# Designing an antibody Fv against ThiS

Target, thiamine biosynthesis protein ThiS: MTSSSSVHHSLSATPAPAPAASPAPGSSTHTVSVNGQPRDVAAGTTLDTLVTTLTAAPSGVAAAVNETVVPRAEWPGTLLGEGDRVEVLTAVQGG

Starting Fv, numbered sequentially along each chain: VH: QVQLQESGPGLVKPSQTLSLTCSFSGFSIDTSGVAVGWIRQPSGKGLEWLAHILPNNLKGYNPSLKSRLTISKDTSKNQVSLKITSVTAADTAVYFCARGNMAYLNFYSWGQGTLVTVSS VL: DIQMTQSTSSLSASVGDRVTITCRASQSILDDLNWYQQKPGKAVKLLIYWASNLQSGVPSRFSGSGSGTDYTLTISSLQQEDFATYFCQQSAYTPWTFGQGTKLEIK

All structures and binding outcomes here are computed, not measured.

## The VL loops and neighbouring VH contacts

Problem 1. VL Y93, in CDR-L3, rests against the target's helical A73 and E74. What does Y93P do?

Solution. Predicted affinity falls sharply, and the complex cannot be modelled reliably. Proline removes the aromatic surface and may distort the loop. The parent sequence, meaning the best design so far, stays unchanged unless a round improves on it.

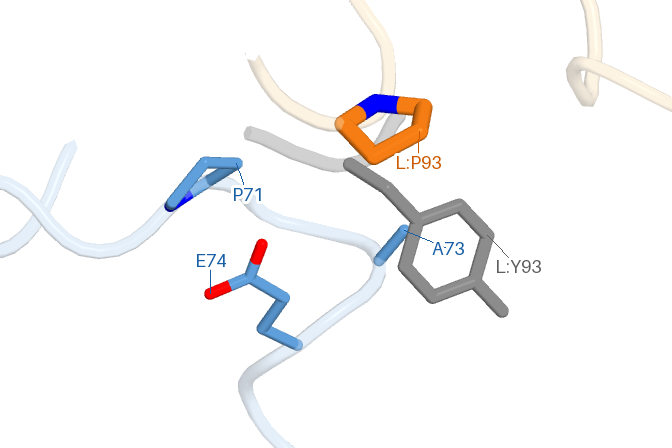
VL Y93P near target P71, A73 and E74, with the old side chain gray, the new one orange and target residues blue. These views use one predicted model apiece and draw its polar contacts as dashes; only those that persist from model to model count as bonds in the text.

Problem 2. VH G33 grazes target T90 and A91, while VH L58 lies against target A64, E67, E87 and L89. How does G33D/L58M fare?

Solution. This is expected to be a much weaker binder, with no dependable pose. A buried charge or a poorly fitting methionine could be responsible.

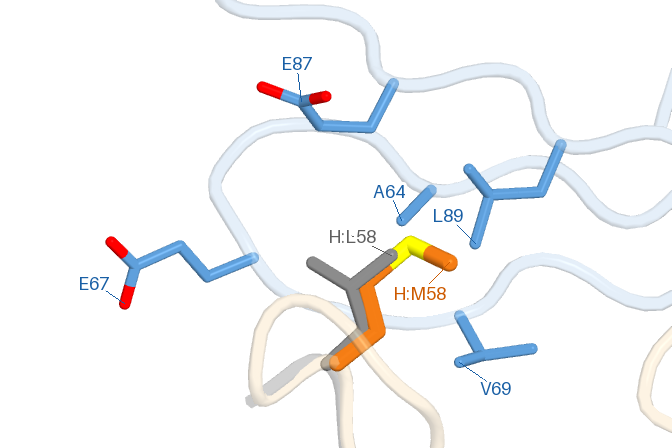
VH L58M among target A64, E67, V69, E87 and L89.

Problem 3. VL D32, in CDR-L1, forms a salt bridge with target R72. What follows from D32Y?

Solution. Predicted affinity decreases greatly, and the binder's placement becomes uncertain. Neutral tyrosine probably cannot replace the charge pairing.

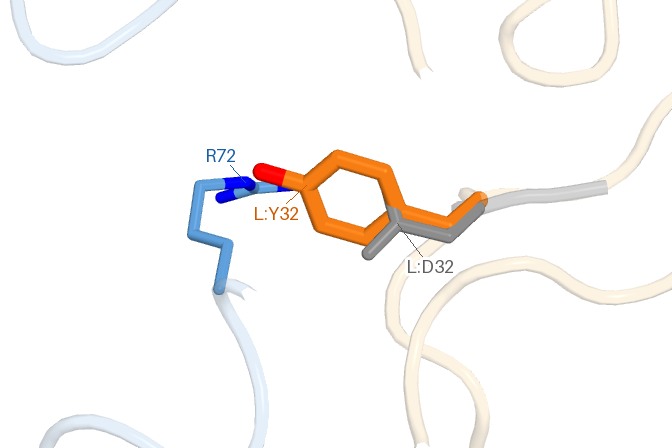
VL D32Y, laid onto the earlier pose, beside target R72.

Problem 4. VH Y104 brushes target S59 and G60, and VL D32 pairs with target R72. What about VH Y104Q/VL D32Q?

Solution. Predicted affinity falls, and no trustworthy pose emerges. Losing the negative charge is a plausible cause, though either swap could contribute.

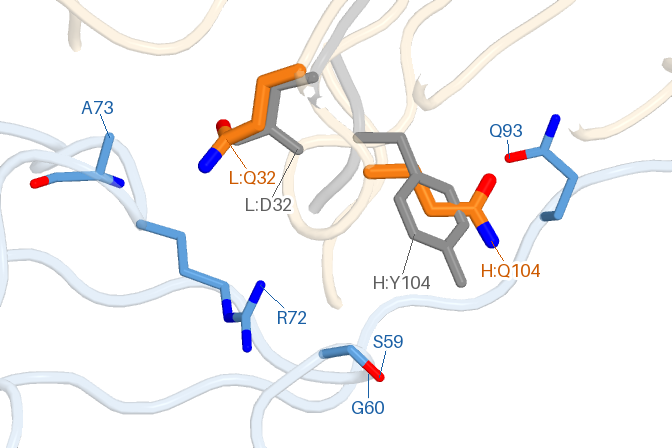
VH Y104Q/VL D32Q near target S59, G60 and R72.

Problem 5. VL A92, in CDR-L3, lightly touches target P71, A73 and E74. How does A92M fare?

Solution. A much weaker binder is expected. Its position is unresolved, but methionine may be too long for the space beside the helix.

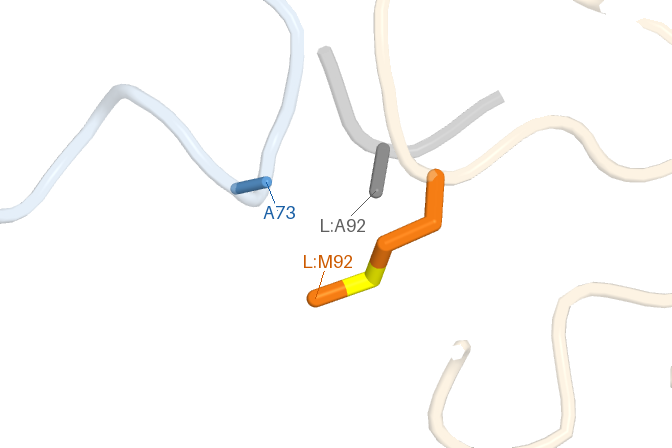
VL A92M beside target A73.

Problem 6. VL D32 offers its carboxylate to target R72. What does D32G do?

Solution. Predicted affinity falls steeply, without a reliable pose. Since both tiny glycine and bulky tyrosine do badly, the missing charge probably matters more than size.

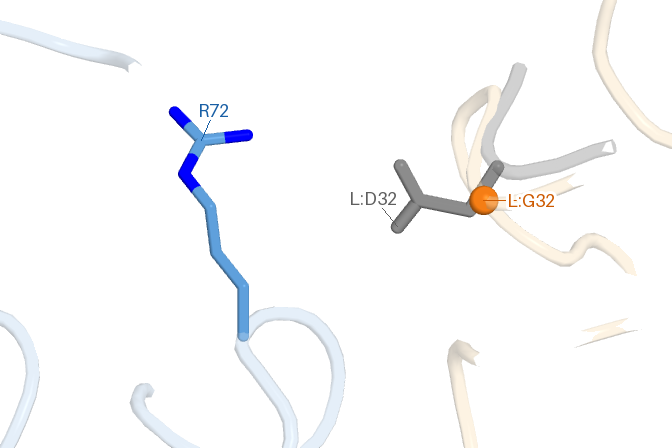
VL D32G beside target R72.

## CDR-H2 and the target's strands

Problem 7. VH P55 just reaches target L89. What follows from P55D?

Solution. Predicted affinity is about the same, so the swap is left behind. The aspartate finds no lasting partner. VH N101 and Y104 gain hydrogen bonds to target Q93 and S59 respectively, perhaps offsetting VH M102's lost contacts with target A62 and L89.

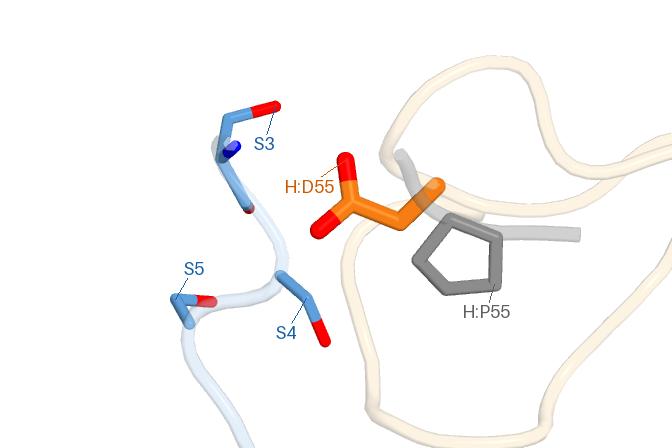
VH P55D near target S3, S4 and S5, with the old binder laid onto the new pose.

Problem 8. VH L58 meets target A64, E67, E87 and L89, while VH M102 covers target A62, L89, T90 and A91. What about L58I/M102Y?

Solution. Predicted affinity holds roughly steady, and neither swap is kept. Isoleucine trades target L89 for T68, and tyrosine retains target A62 and L89. Elsewhere, hydrogen bonds to target Q93 and S59 appear and one to V69 disappears. Both positions seem to tolerate some other bulky side chains.

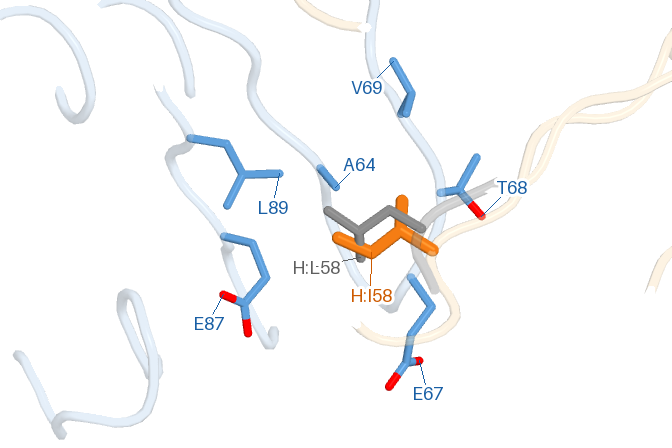
VH L58I among target A64, E67, T68, E87 and L89.

Problem 9. VH G60 skims target V69, and VL D32 bridges to target R72. How does VH G60L/VL D32L fare?

Solution. Predicted affinity decreases sharply, leaving no credible pose. Removing the salt bridge could suffice, although leucine at VH 60 may also cause crowding.

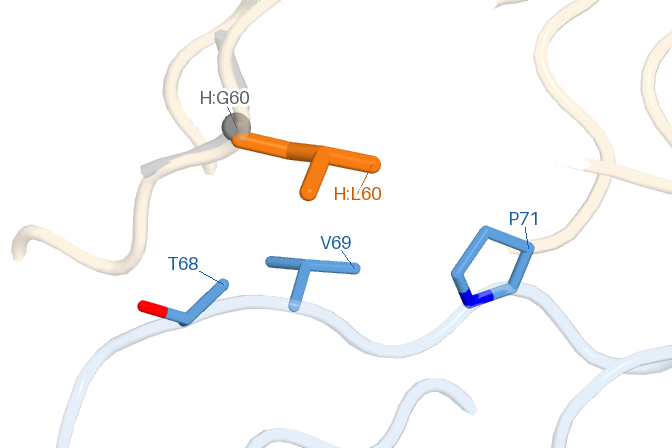
VH G60L near target T68, V69 and P71.

Problem 10. VH L54 leans on target V69. What does L54I do?

Solution. Predicted affinity rises greatly, and L54I enters the parent sequence. The pose shifts: isoleucine touches both target V69 and L89, and VH Y104 gains a hydrogen bond to the backbone of target G60. Branching nearer the backbone probably fits this hydrophobic patch better.

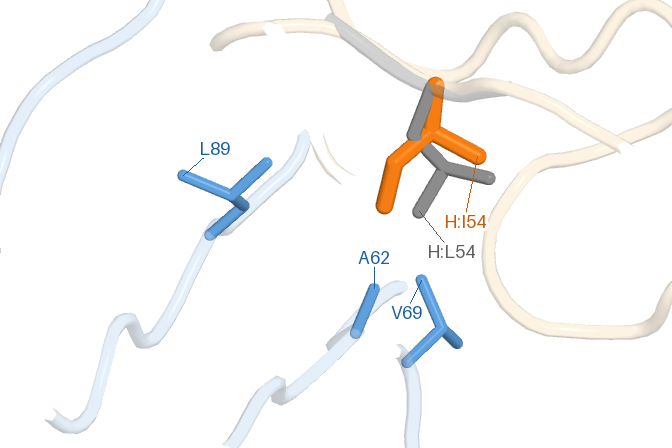
VH L54I near target A62, V69 and L89, with the old binder laid onto the new pose.

Problem 11. VH T31 has no stable target contact, and VH N56 only grazes target E87 and L89. What follows from T31A/N56K?

Solution. A stronger binder is expected, and both swaps join the parent sequence. Lysine forms a salt bridge with target E87 and lies against L89, while VH Y104 settles onto target G60. The alanine finds no partner, so N56K is the likelier cause, though it is not tested alone.

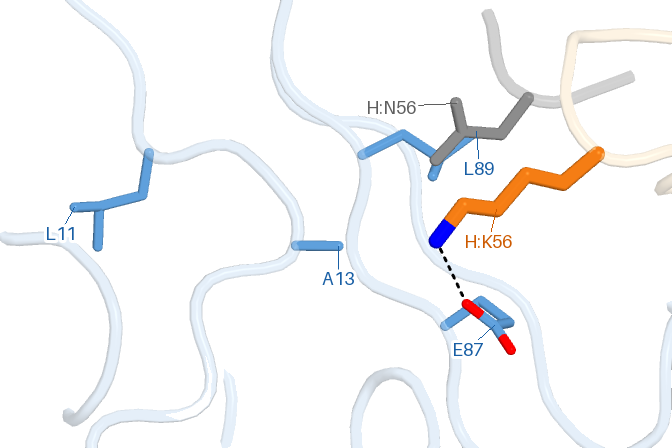
VH N56K near target E87 and L89.

## Around CDR-H3 and the target's helix

Problem 12. VL D31, in CDR-L1, makes no lasting contact with the target. How does D31G fare?

Solution. Predicted affinity hardly changes, and the parent sequence stands. Glycine is equally unengaged, though VH M102 regains target A91. Unlike its neighbour VL D32, this aspartate appears dispensable.

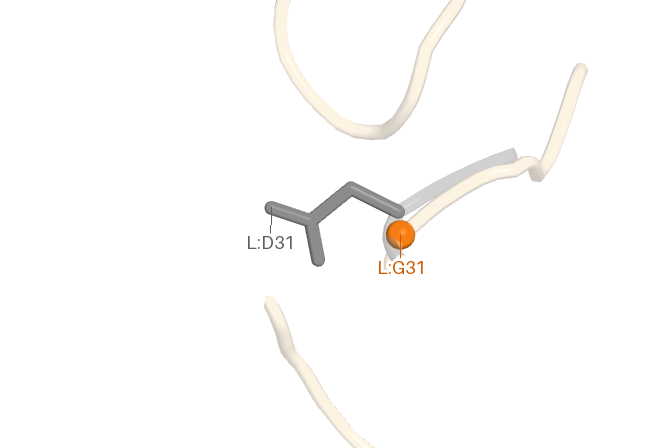
VL D31G, with no target residue close enough to draw.

Problem 13. VH K59 makes backbone-to-backbone hydrogen bonds with target E67 and V69, and VH A103 sits against target G60 and V61. What about K59L/A103N?

Solution. Predicted affinity falls a long way. Leucine keeps the backbone bonds. Asparagine bonds to the backbone of target S59 and still touches G60, but loses V61. VH Y104 lets go of target G60, and VH P55 of target L89. Crowding by asparagine is plausible, but K59L may share the blame.

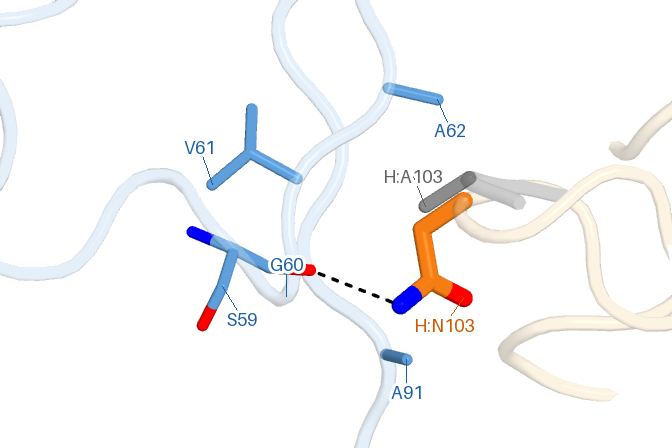
VH A103N near target S59, G60 and V61.

Problem 14. VL A92 brushes target P71, A73 and E74. What does A92G do?

Solution. Predicted affinity stays about level, so alanine remains. Glycine keeps those light touches, and VL W50 gains contact with target R72. VH P55 and Y104 lose the same contacts as in the previous round, suggesting that those losses alone need not be costly.

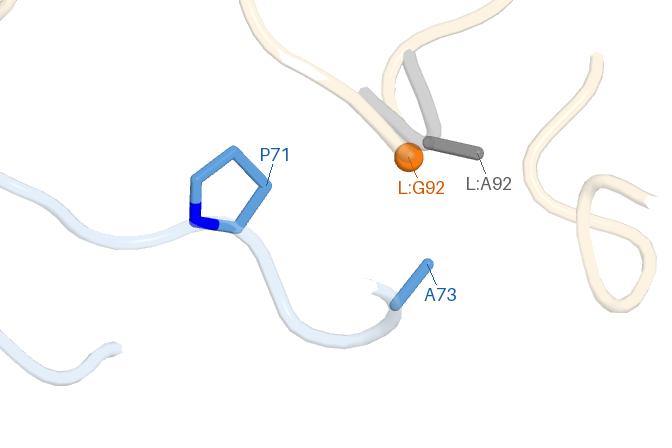
VL A92G beside target P71 and A73.

Problem 15. VL A92 still skims target P71, A73 and E74. What about A92V?

Solution. This is expected to be a weaker binder. Valine presses against target A73, while VL L30 loses its contact there. Together with the methionine and glycine rounds, this suggests room for only a small residue.

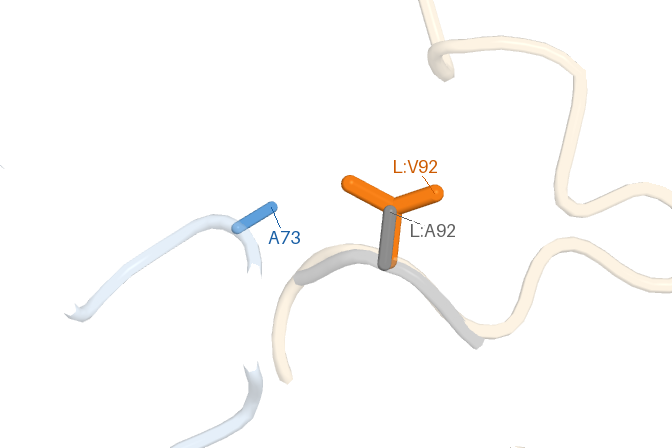
VL A92V beside target A73.

Problem 16. VH M102 lies across target A62, L89 and T90, and VL S91 just reaches target P71. How does VH M102V/VL S91R fare?

Solution. Predicted affinity decreases steeply. Valine only grazes target A62, T90 and A91, and arginine still scarcely meets target P71. VH H52 and Y104 lose target V69 and G60 respectively, although VL W50 gains target R72. Valine may be too short, or arginine hard to accommodate.

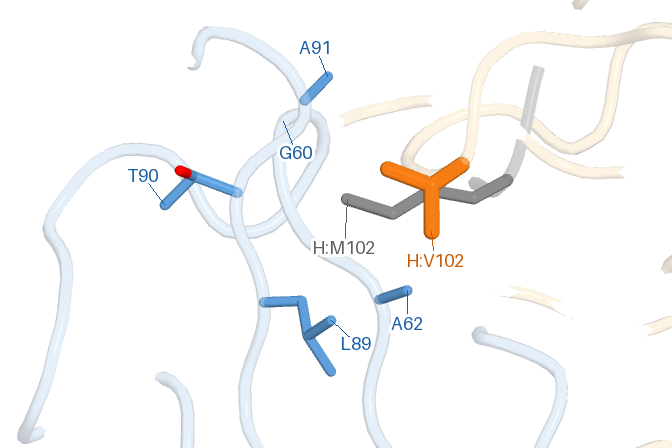
VH M102V near target A62, L89, T90 and A91.

Problem 17. VL W96, in CDR-L3, rests on target P71. What follows from W96L?

Solution. Predicted affinity increases, and the parent sequence takes the swap. Leucine makes no persistent target contact, and VH H52 loses target V69, so the contacts do not explain the gain.

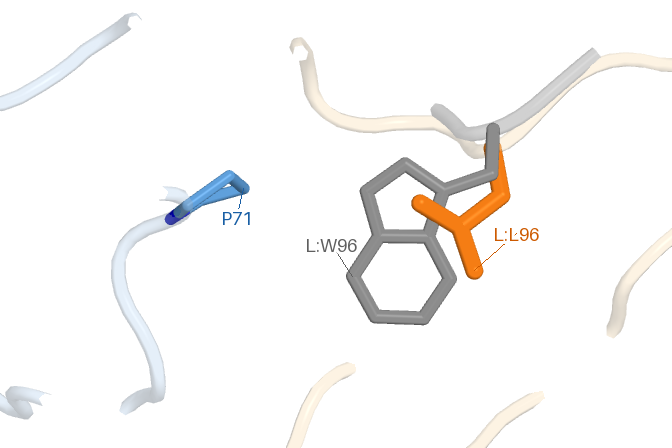
VL W96L beside target P71.

## The whole interface

The best design carries VH T31A/L54I/N56K and VL W96L. Its interface is confidently modelled, and it is expected to be a much stronger binder than the starting Fv.

Final sequence: VH: QVQLQESGPGLVKPSQTLSLTCSFSGFSIDASGVAVGWIRQPSGKGLEWLAHIIPKNLKGYNPSLKSRLTISKDTSKNQVSLKITSVTAADTAVYFCARGNMAYLNFYSWGQGTLVTVSS VL: DIQMTQSTSSLSASVGDRVTITCRASQSILDDLNWYQQKPGKAVKLLIYWASNLQSGVPSRFSGSGSGTDYTLTISSLQQEDFATYFCQQSAYTPLTFGQGTKLEIK

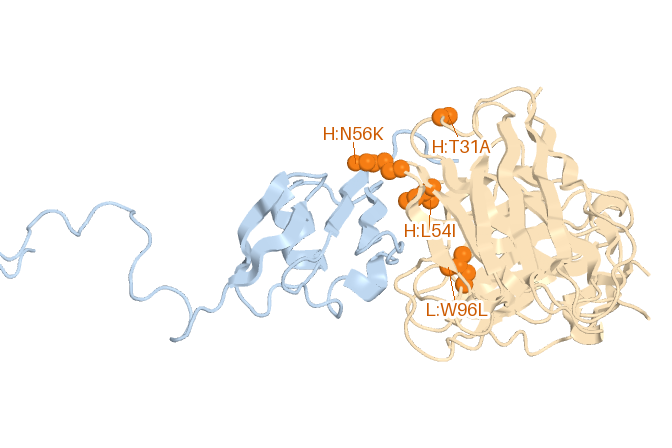
The final complex, with the target pale blue, the binder pale orange and side chains that differ from the start as orange spheres.

In CDR-H2, the predictions favor isoleucine at VH 54 against target V69 and L89, a branched hydrophobic residue at VH 58, and probably lysine at VH 56 opposite target E87. VH 59 contributes backbone bonds to target E67 and V69. In CDR-H3, paired swaps tentatively point to a large side chain at VH 102 over target A62 and L89, and a small one at VH 103 beside target G60.

At the helix, the predictions favor aspartate at VL 32 for target R72, tyrosine at VL 93 for target A73 and E74, and alanine or glycine at VL 92. They also prefer leucine to tryptophan at VL 96, for unclear reasons. The clearest things to avoid are removing the charge at VL 32, enlarging VL 92 and placing proline at VL 93.